Client: A leucine near the start of a helix stands out on my target, the ribonuclease P protein component from Rhodospirillales. My starting design, a 69-residue minibinder, sits against it.

Target: MSRIPRLKKRREFLSVASTRKKWVTPGLILQVRKRSKPLVSIYKSLKPNAISEGQPDIRIGFTVSKKVGNAPERNRARRRLRAVADLVLFKKARSGFDLVLIGRKETLTRPFAQLEKDLKTALWKTGVHNEAPPPKQKTKHEKSLK

Starting design: HKKEEDYQFLLALLRRLAKNAESEKERRIYEHLIEVQKKYGRGMSVEEMLAMLDKIQEEYEEELDIAAQ

Computed backbone of the complex, before any changes:
Amino acid sequence: MSRIPRLKKRREFLSVASTRKKWVTPGLILQVRKRSKPLVSIYKSLKPNAISEGQPDIRIGFTVSKKVGNAPERNRARRRLRAVADLVLFKKARSGFDLVLIGRKETLTRPFAQLEKDLKTALWKTGVHNEAPPPKQKTKHEKSLK
Amino acid sequence: HKKEEDYQFLLALLRRLAKNAESEKERRIYEHLIEVQKKYGRGMSVEEMLAMLDKIQEEYEEELDIAAQ
Repeated sequence: MSRIPRLKKRREFLSVASTRKKWVTPGLILQVRKRSKPLVSIYKSLKPNAISEGQPDIRIGFTVSKKVGNAPERNRARRRLRAVADLVLFKKARSGFDLVLIGRKETLTRPFAQLEKDLKTALWKTGVHNEAPPPKQKTKHEKSLK
Repeated sequence: HKKEEDYQFLLALLRRLAKNAESEKERRIYEHLIEVQKKYGRGMSVEEMLAMLDKIQEEYEEELDIAAQ
């Protein structure tokens, strides 16, 4: 069963990249583009009717460059990115975004649970997460090495 | 005729959206859609108007996002 519509056209990927809104994690990069609300949605809100709330209104694309690996490796990275997206985005993403997940070298080898955490973090950092982020320190140095 | 009323309603809605836009990108989108509606919208059903405007909005917004690069 298809869960999340896919970006298909080059212009769609380019429009997402052009926003420069992104978050880099060890296992993936998330690019985001907030869409303007469709006029049909605005029009319907003026004449409210019952609405099904099964899944968020989002679209997703996957990009794995040749720098990540050979063709089998890129296919595996893409499969891993798709799997983590299917696990997380259905429940955690806000409506109204186009998303692109970009594979990295570590996409191939990072434990799947860590890819899941990476994506959740990226959703919070880009504003796509549908829940408030956990409490965090207002000022934080890079990573505590001490 | 219901079509003329719907035409004027959507045109007024677009004008309000442009006036209340929170960003320059939003304002340009709605101003563009106002012109499209004025040129092509008269005589359409509301469903036809919305389909036309949403398609053009998506295409134009993509263009603006790419051009801002």

Consultant: That is the target's L39, which your binder meets with its first and third helices. Every structure and binding effect we discuss is computed, not measured.

Client: Does binding get worse or better with the mutant combining L13D, L53E and Q69M?

Consultant: Worse, the prediction says. The binder's L13, in helix 1, rests against the target's L46, its L53 in helix 3 against L39, and its terminal Q69 against S18. The mutant has no reliable pose. Putting acids against leucines is a plausible cause, though the replacements are not separated. The starting design remains the running best.

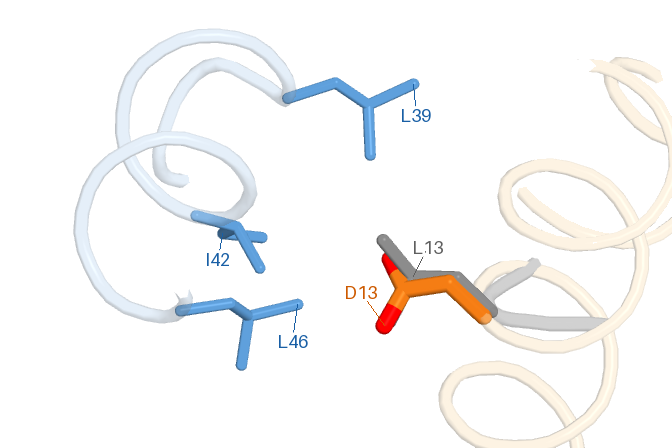
L13D near the target's L39, I42 and L46, overlaid on the earlier pose, with the old side chain gray, the new one orange and target residues blue. Only one of the repeated predictions is pictured each time, with dashes for its possible hydrogen bonds; the text goes by what most predictions agree on, which may be fewer bonds.

Client: Do V46Y, E59Q and I66V, all in helix 3, weaken the interaction?

Consultant: Yes, they are predicted to weaken it, and are dropped. In the running best, V46 meets the target's Y43, I66 covers its L14 and S15, and E59 only grazes R11. With the mutant's placement uncertain, I can only suggest that tyrosine crowds its site or valine covers too little.

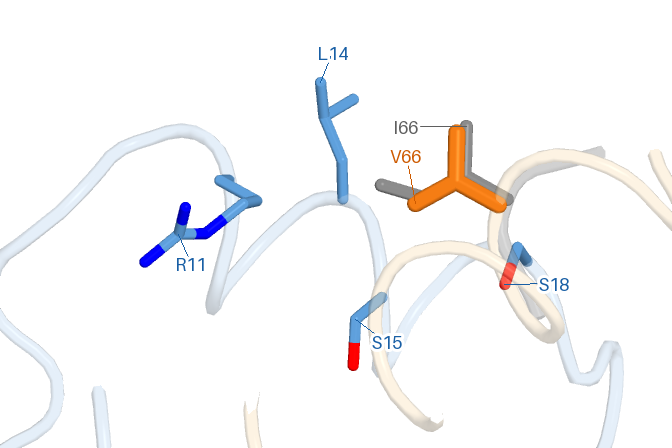
I66V with the target's R11, L14, S15 and S18.

Client: Is binding lower or higher after Q57M?

Consultant: Higher, as modelled, so the replacement is kept. This helix 3 glutamine hydrogen-bonds to the backbone of the target's K37, whereas methionine lies against P38. A flexible nonpolar chain on the proline ring apparently repays the lost bond.

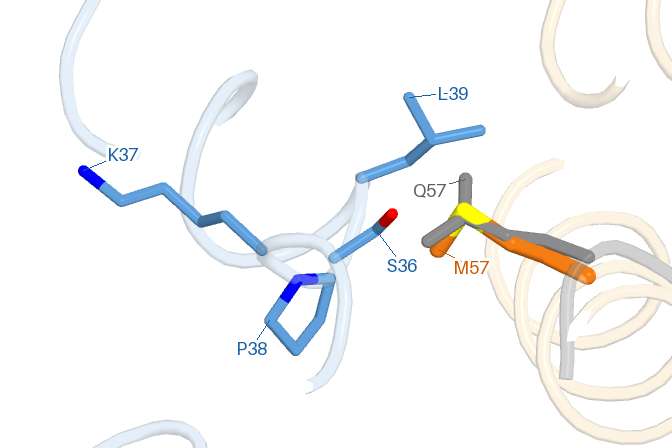
Q57M beside the target's S36, K37, P38 and L39.

Client: If L14I and V46I were the only differences from the running best, would binding remain the same?

Consultant: No, it is expected to increase, and both carry forward. The binder's position 14, in helix 1, still touches the target's L39, and position 46 still touches Y43, while the binder's L10 loses contact with Y43. Isoleucine may fit these hydrophobic spots more snugly, but the contacts do not explain the gain.

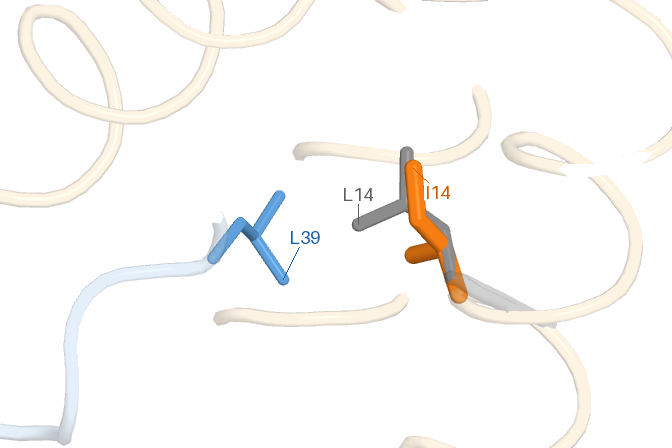
L14I against the target's L39.

Client: Should E26Q, Q37L and E62M go into the affinity-maturation round?

Consultant: Yes, they boost predicted binding and join the running best. Positions 26 and 37, in helix 2, make no lasting target contact before or after. E62, in helix 3, touches the target's S15 and forms a salt bridge with R11, but sits near the acidic E12. Methionine gives up the bridge and lies against E12 and S15. Relief of repulsion may help, though the gain belongs to the trio.

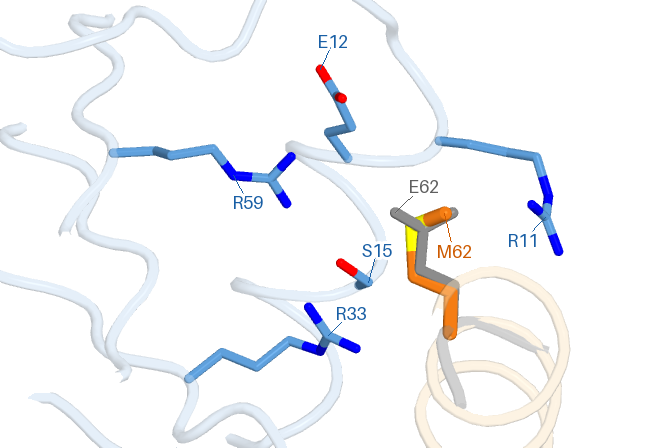
E62M among the target's R11, E12, S15, R33 and R59.

Client: True or false: compared with the running best, the mutant with F9L, L17F and E63Y changes binding very little.

Consultant: False; predicted binding deteriorates sharply, so we leave it. In helix 1, F9 lies against the target's Y43 and L46, and L17 brushes L39 and I42; E63, in helix 3, hardly reaches R11. No dependable pose survives. Losing the ring at 9 or adding bulk at 17 could spoil the hydrophobic fit.

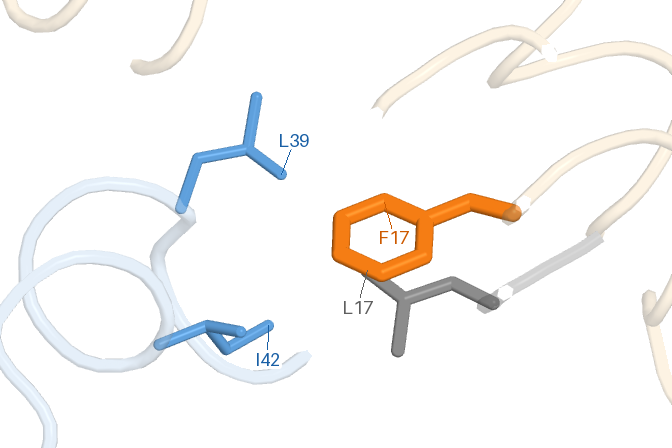
L17F near the target's L39 and I42.

Client: Does binding get worse or better with L50A plus D54L?

Consultant: Much worse, most likely, by the prediction, and neither stays. In helix 3, L50 spans the target's L39, V40 and Y43. D54 sits against P38 and L39 and hydrogen-bonds to the backbone of L39 and V40, as suits an aspartate at the start of a helix. The mutant cannot be placed reliably, perhaps because alanine leaves a gap and the leucine side chain cannot accept those bonds.

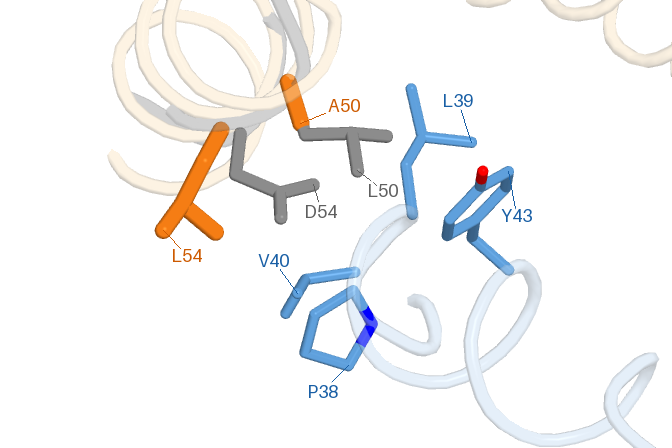
D54L and L50A, overlaid on the earlier pose, with the target's P38, L39, V40 and Y43.

Client: Does Y30W weaken the interaction?

Consultant: Yes, the modelled interaction weakens greatly, so tyrosine stays. Y30, in helix 2, only skims the target's L39 and I42, yet tryptophan leaves no convincing pose. Such light contact explains little; the larger ring may disturb the packing of the binder's own helices.

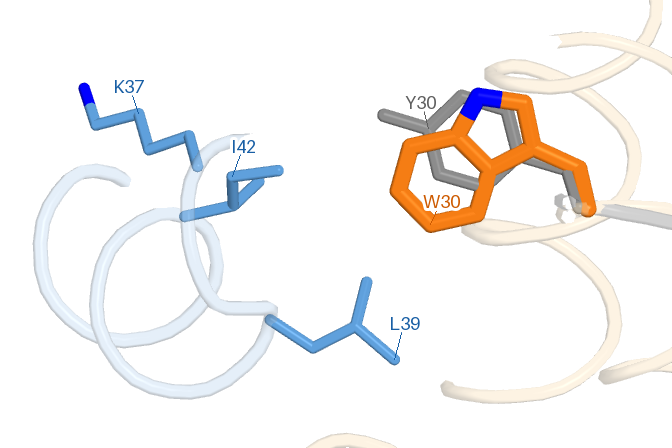
Y30W, overlaid on the earlier pose, near the target's K37, L39 and I42.

Client: Is binding lower or higher after Y30F with L50A?

Consultant: Far lower, as computed, and the running best stands. Phenylalanine removes the hydroxyl from a residue at the fringe of the target's L39 and I42, while alanine removes most of the side chain covering L39, V40 and Y43. The pose is again uncertain. Both mutants containing L50A fare badly, which casts suspicion on it, but it never appears alone.

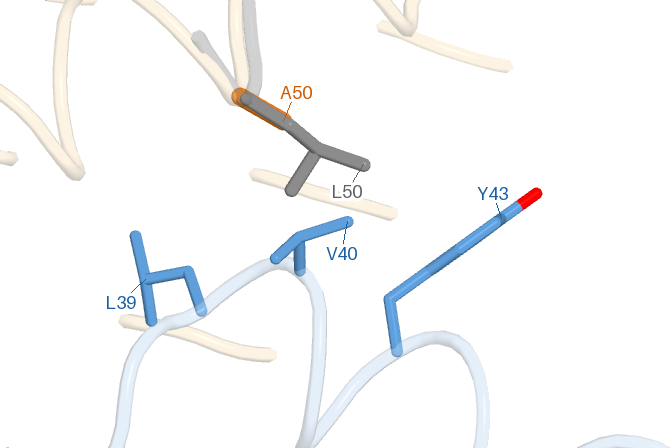
L50A, overlaid on the earlier pose, facing the target's L39, V40 and Y43.

Client: If only D54N and Q69L differed from the running best, would binding remain the same?

Consultant: No, predicted binding would fall steeply, so both are set aside. D54 bonds to the target's backbone at L39 and V40, and Q69 now hydrogen-bonds to S18. The mutant has no trustworthy pose. Asparagine keeps aspartate's size but loses the charge that suits the start of a helix, and leucine cannot bond to the serine. Either loss could matter.

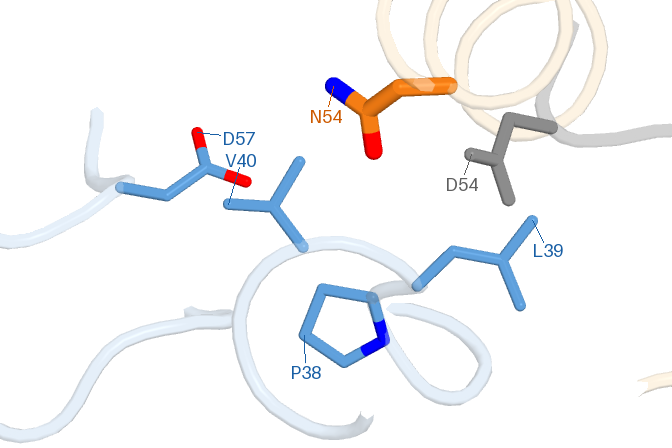
D54N with the target's P38, L39, V40 and D57.

Client: Should M57Y and M62E go into affinity maturation?

Consultant: No, together they badly undermine expected binding. M57 rests on the target's P38, and M62 on E12 and S15; the mutant finds no settled position. A rigid tyrosine may fit the proline less well, and glutamate presumably restores the repulsion with E12.

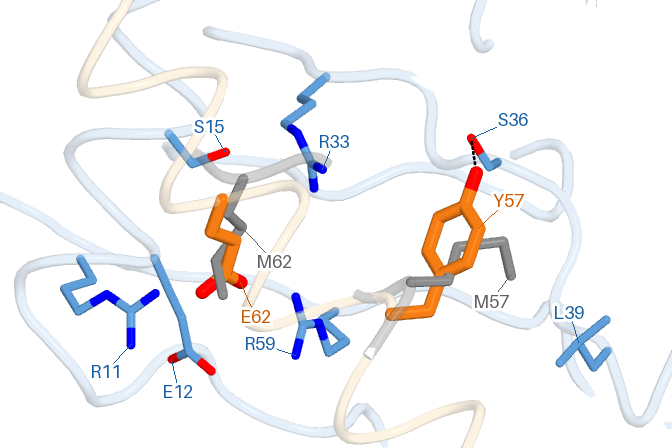
M62E and M57Y, with target residues including R11, E12, S15, S36 and L39.

Client: True or false: L17V, L33V and D65Y together change binding very little.

Consultant: False; computed binding deteriorates severely, and none is kept. The binder's L17 lightly touches the target's L39 and I42, its L33 in helix 2 grazes L39, and its D65 in helix 3 forms a salt bridge with R33. The new contacts are unclear without a firm pose. Tyrosine cannot supply that charge, and the shorter valines may loosen the binder's core.

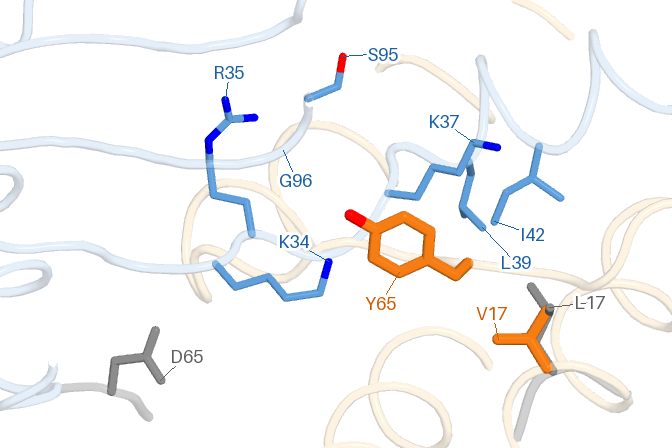
D65Y and L17V, overlaid on the earlier pose, with target residues including K34, R35, L39 and I42.

Client: Is binding worse or better with L53K and I66R?

Consultant: Far worse, in the prediction, so the running best is unchanged. L53 meets the target's L39, and I66 now lies across R11, L14 and S15. The mutant gives no credible pose. Both replacements put positive charge where nonpolar packing was, probably a poor match for a target rich in arginine and lysine.

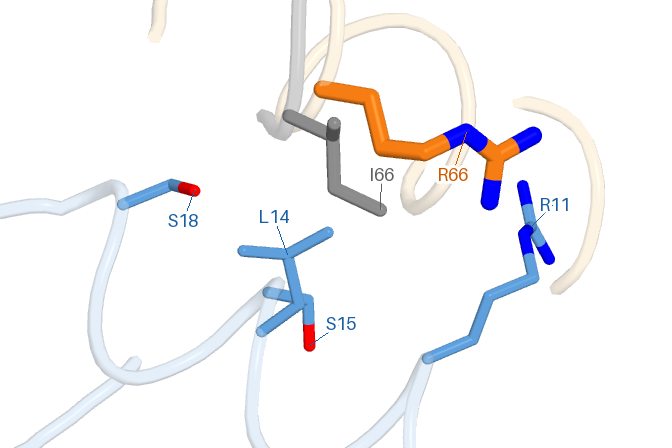
I66R, overlaid on the earlier pose, by the target's R11, L14, S15 and S18.

Client: Does E61F weaken the interaction?

Consultant: Yes, it is predicted to weaken it greatly, so glutamate stays. E61, in helix 3, lies against the target's R35 and S36 and hydrogen-bonds to both the side chain and backbone of S36. Phenylalanine merely touches S36. Elsewhere, the binder's E63 gains a salt bridge with R11, and its E58 meets R35, trading proximity to the target's E12 for another acid, D98. The lost hydrogen bonds are the likeliest cause.

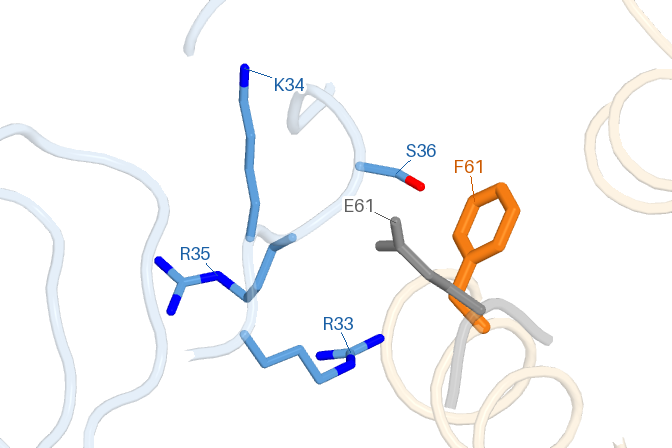
E61F beside the target's R33, K34, R35 and S36.

Client: Is binding lower or higher after H32Y and E59K?

Consultant: Higher, by the prediction, and both are carried forward. Position 32, in helix 2, has no steady contact with the target either way. E59 has by now formed a salt bridge with the target's R11, while lysine makes no lasting contact. Instead, the binder's E63 pairs with R11 and M62 settles against it. That rearrangement may help, but so might the tyrosine, indirectly.

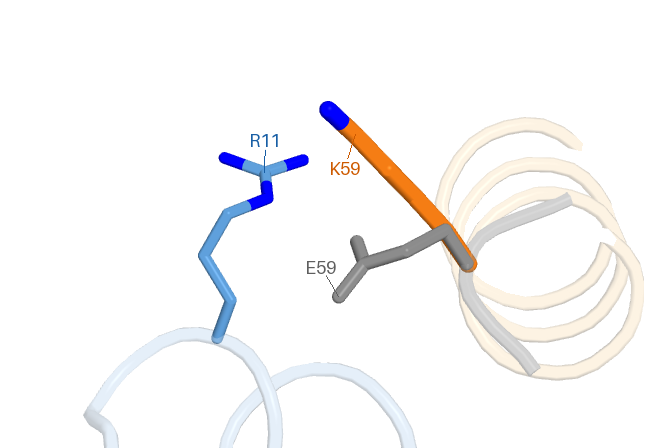
E59K near the target's R11.

Client: If Q26S, M57R and E61I were the only differences from the running best, would binding remain the same?

Consultant: No, it is expected to drop a long way, so none is adopted. Q26 brushes the target's S36, M57 covers S36 and P38, and E61 hydrogen-bonds to S36. No reliable pose emerges. Isoleucine, like phenylalanine, cannot make those side-chain bonds, and arginine brings positive charge to a basic loop; both may contribute.

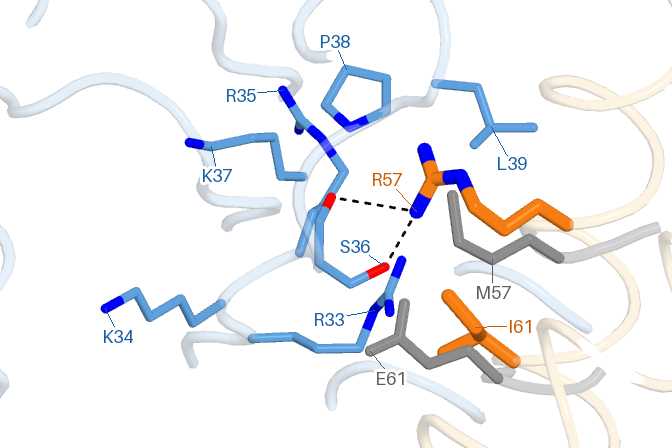
M57R and E61I along the target's R33 to L39.

Client: Which design is best overall, and what does this target want?

Consultant: The one carrying L14I, E26Q, H32Y, Q37L, V46I, Q57M, E59K and E62M. Its predicted binding is far better than the start's, and its modelled interface is confident.

Final design: HKKEEDYQFLLALIRRLAKNAESEKQRRIYEYLIEVLKKYGRGMSIEEMLAMLDKIMEKYEMELDIAAQ

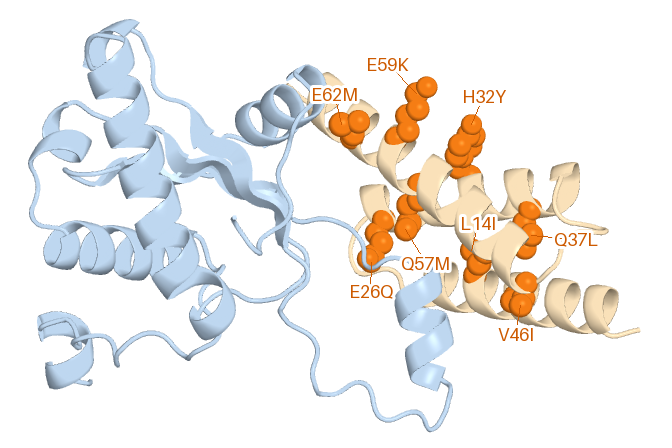
The final complex, with the target pale blue, the binder pale orange and side chains that differ from the start as orange spheres.

Consultant: The predictions favor nonpolar cover for the target's L39, V40, I42, Y43 and L46, supplied by the binder's F9, L13, I14, L17, I46, L50 and L53. Further along helix 3, they favor methionine at 57 against P38, and nonpolar M62 and I66 over the target's R11 to S15.

They also favor well-placed acids: the binder's D54 at the backbone of L39 and V40, and its E61 at S36. In the final model, E58, E63 and D65 pair with the target's R59, R11 and R33, respectively.

The clearest things to avoid, each predicted to hurt on its own, are phenylalanine at binder position 61 and tryptophan at 30. Combined replacements also argue, less directly, against charging the hydrophobic face, shrinking L50, neutralizing D54 or returning an acid to position 62 beside the target's E12.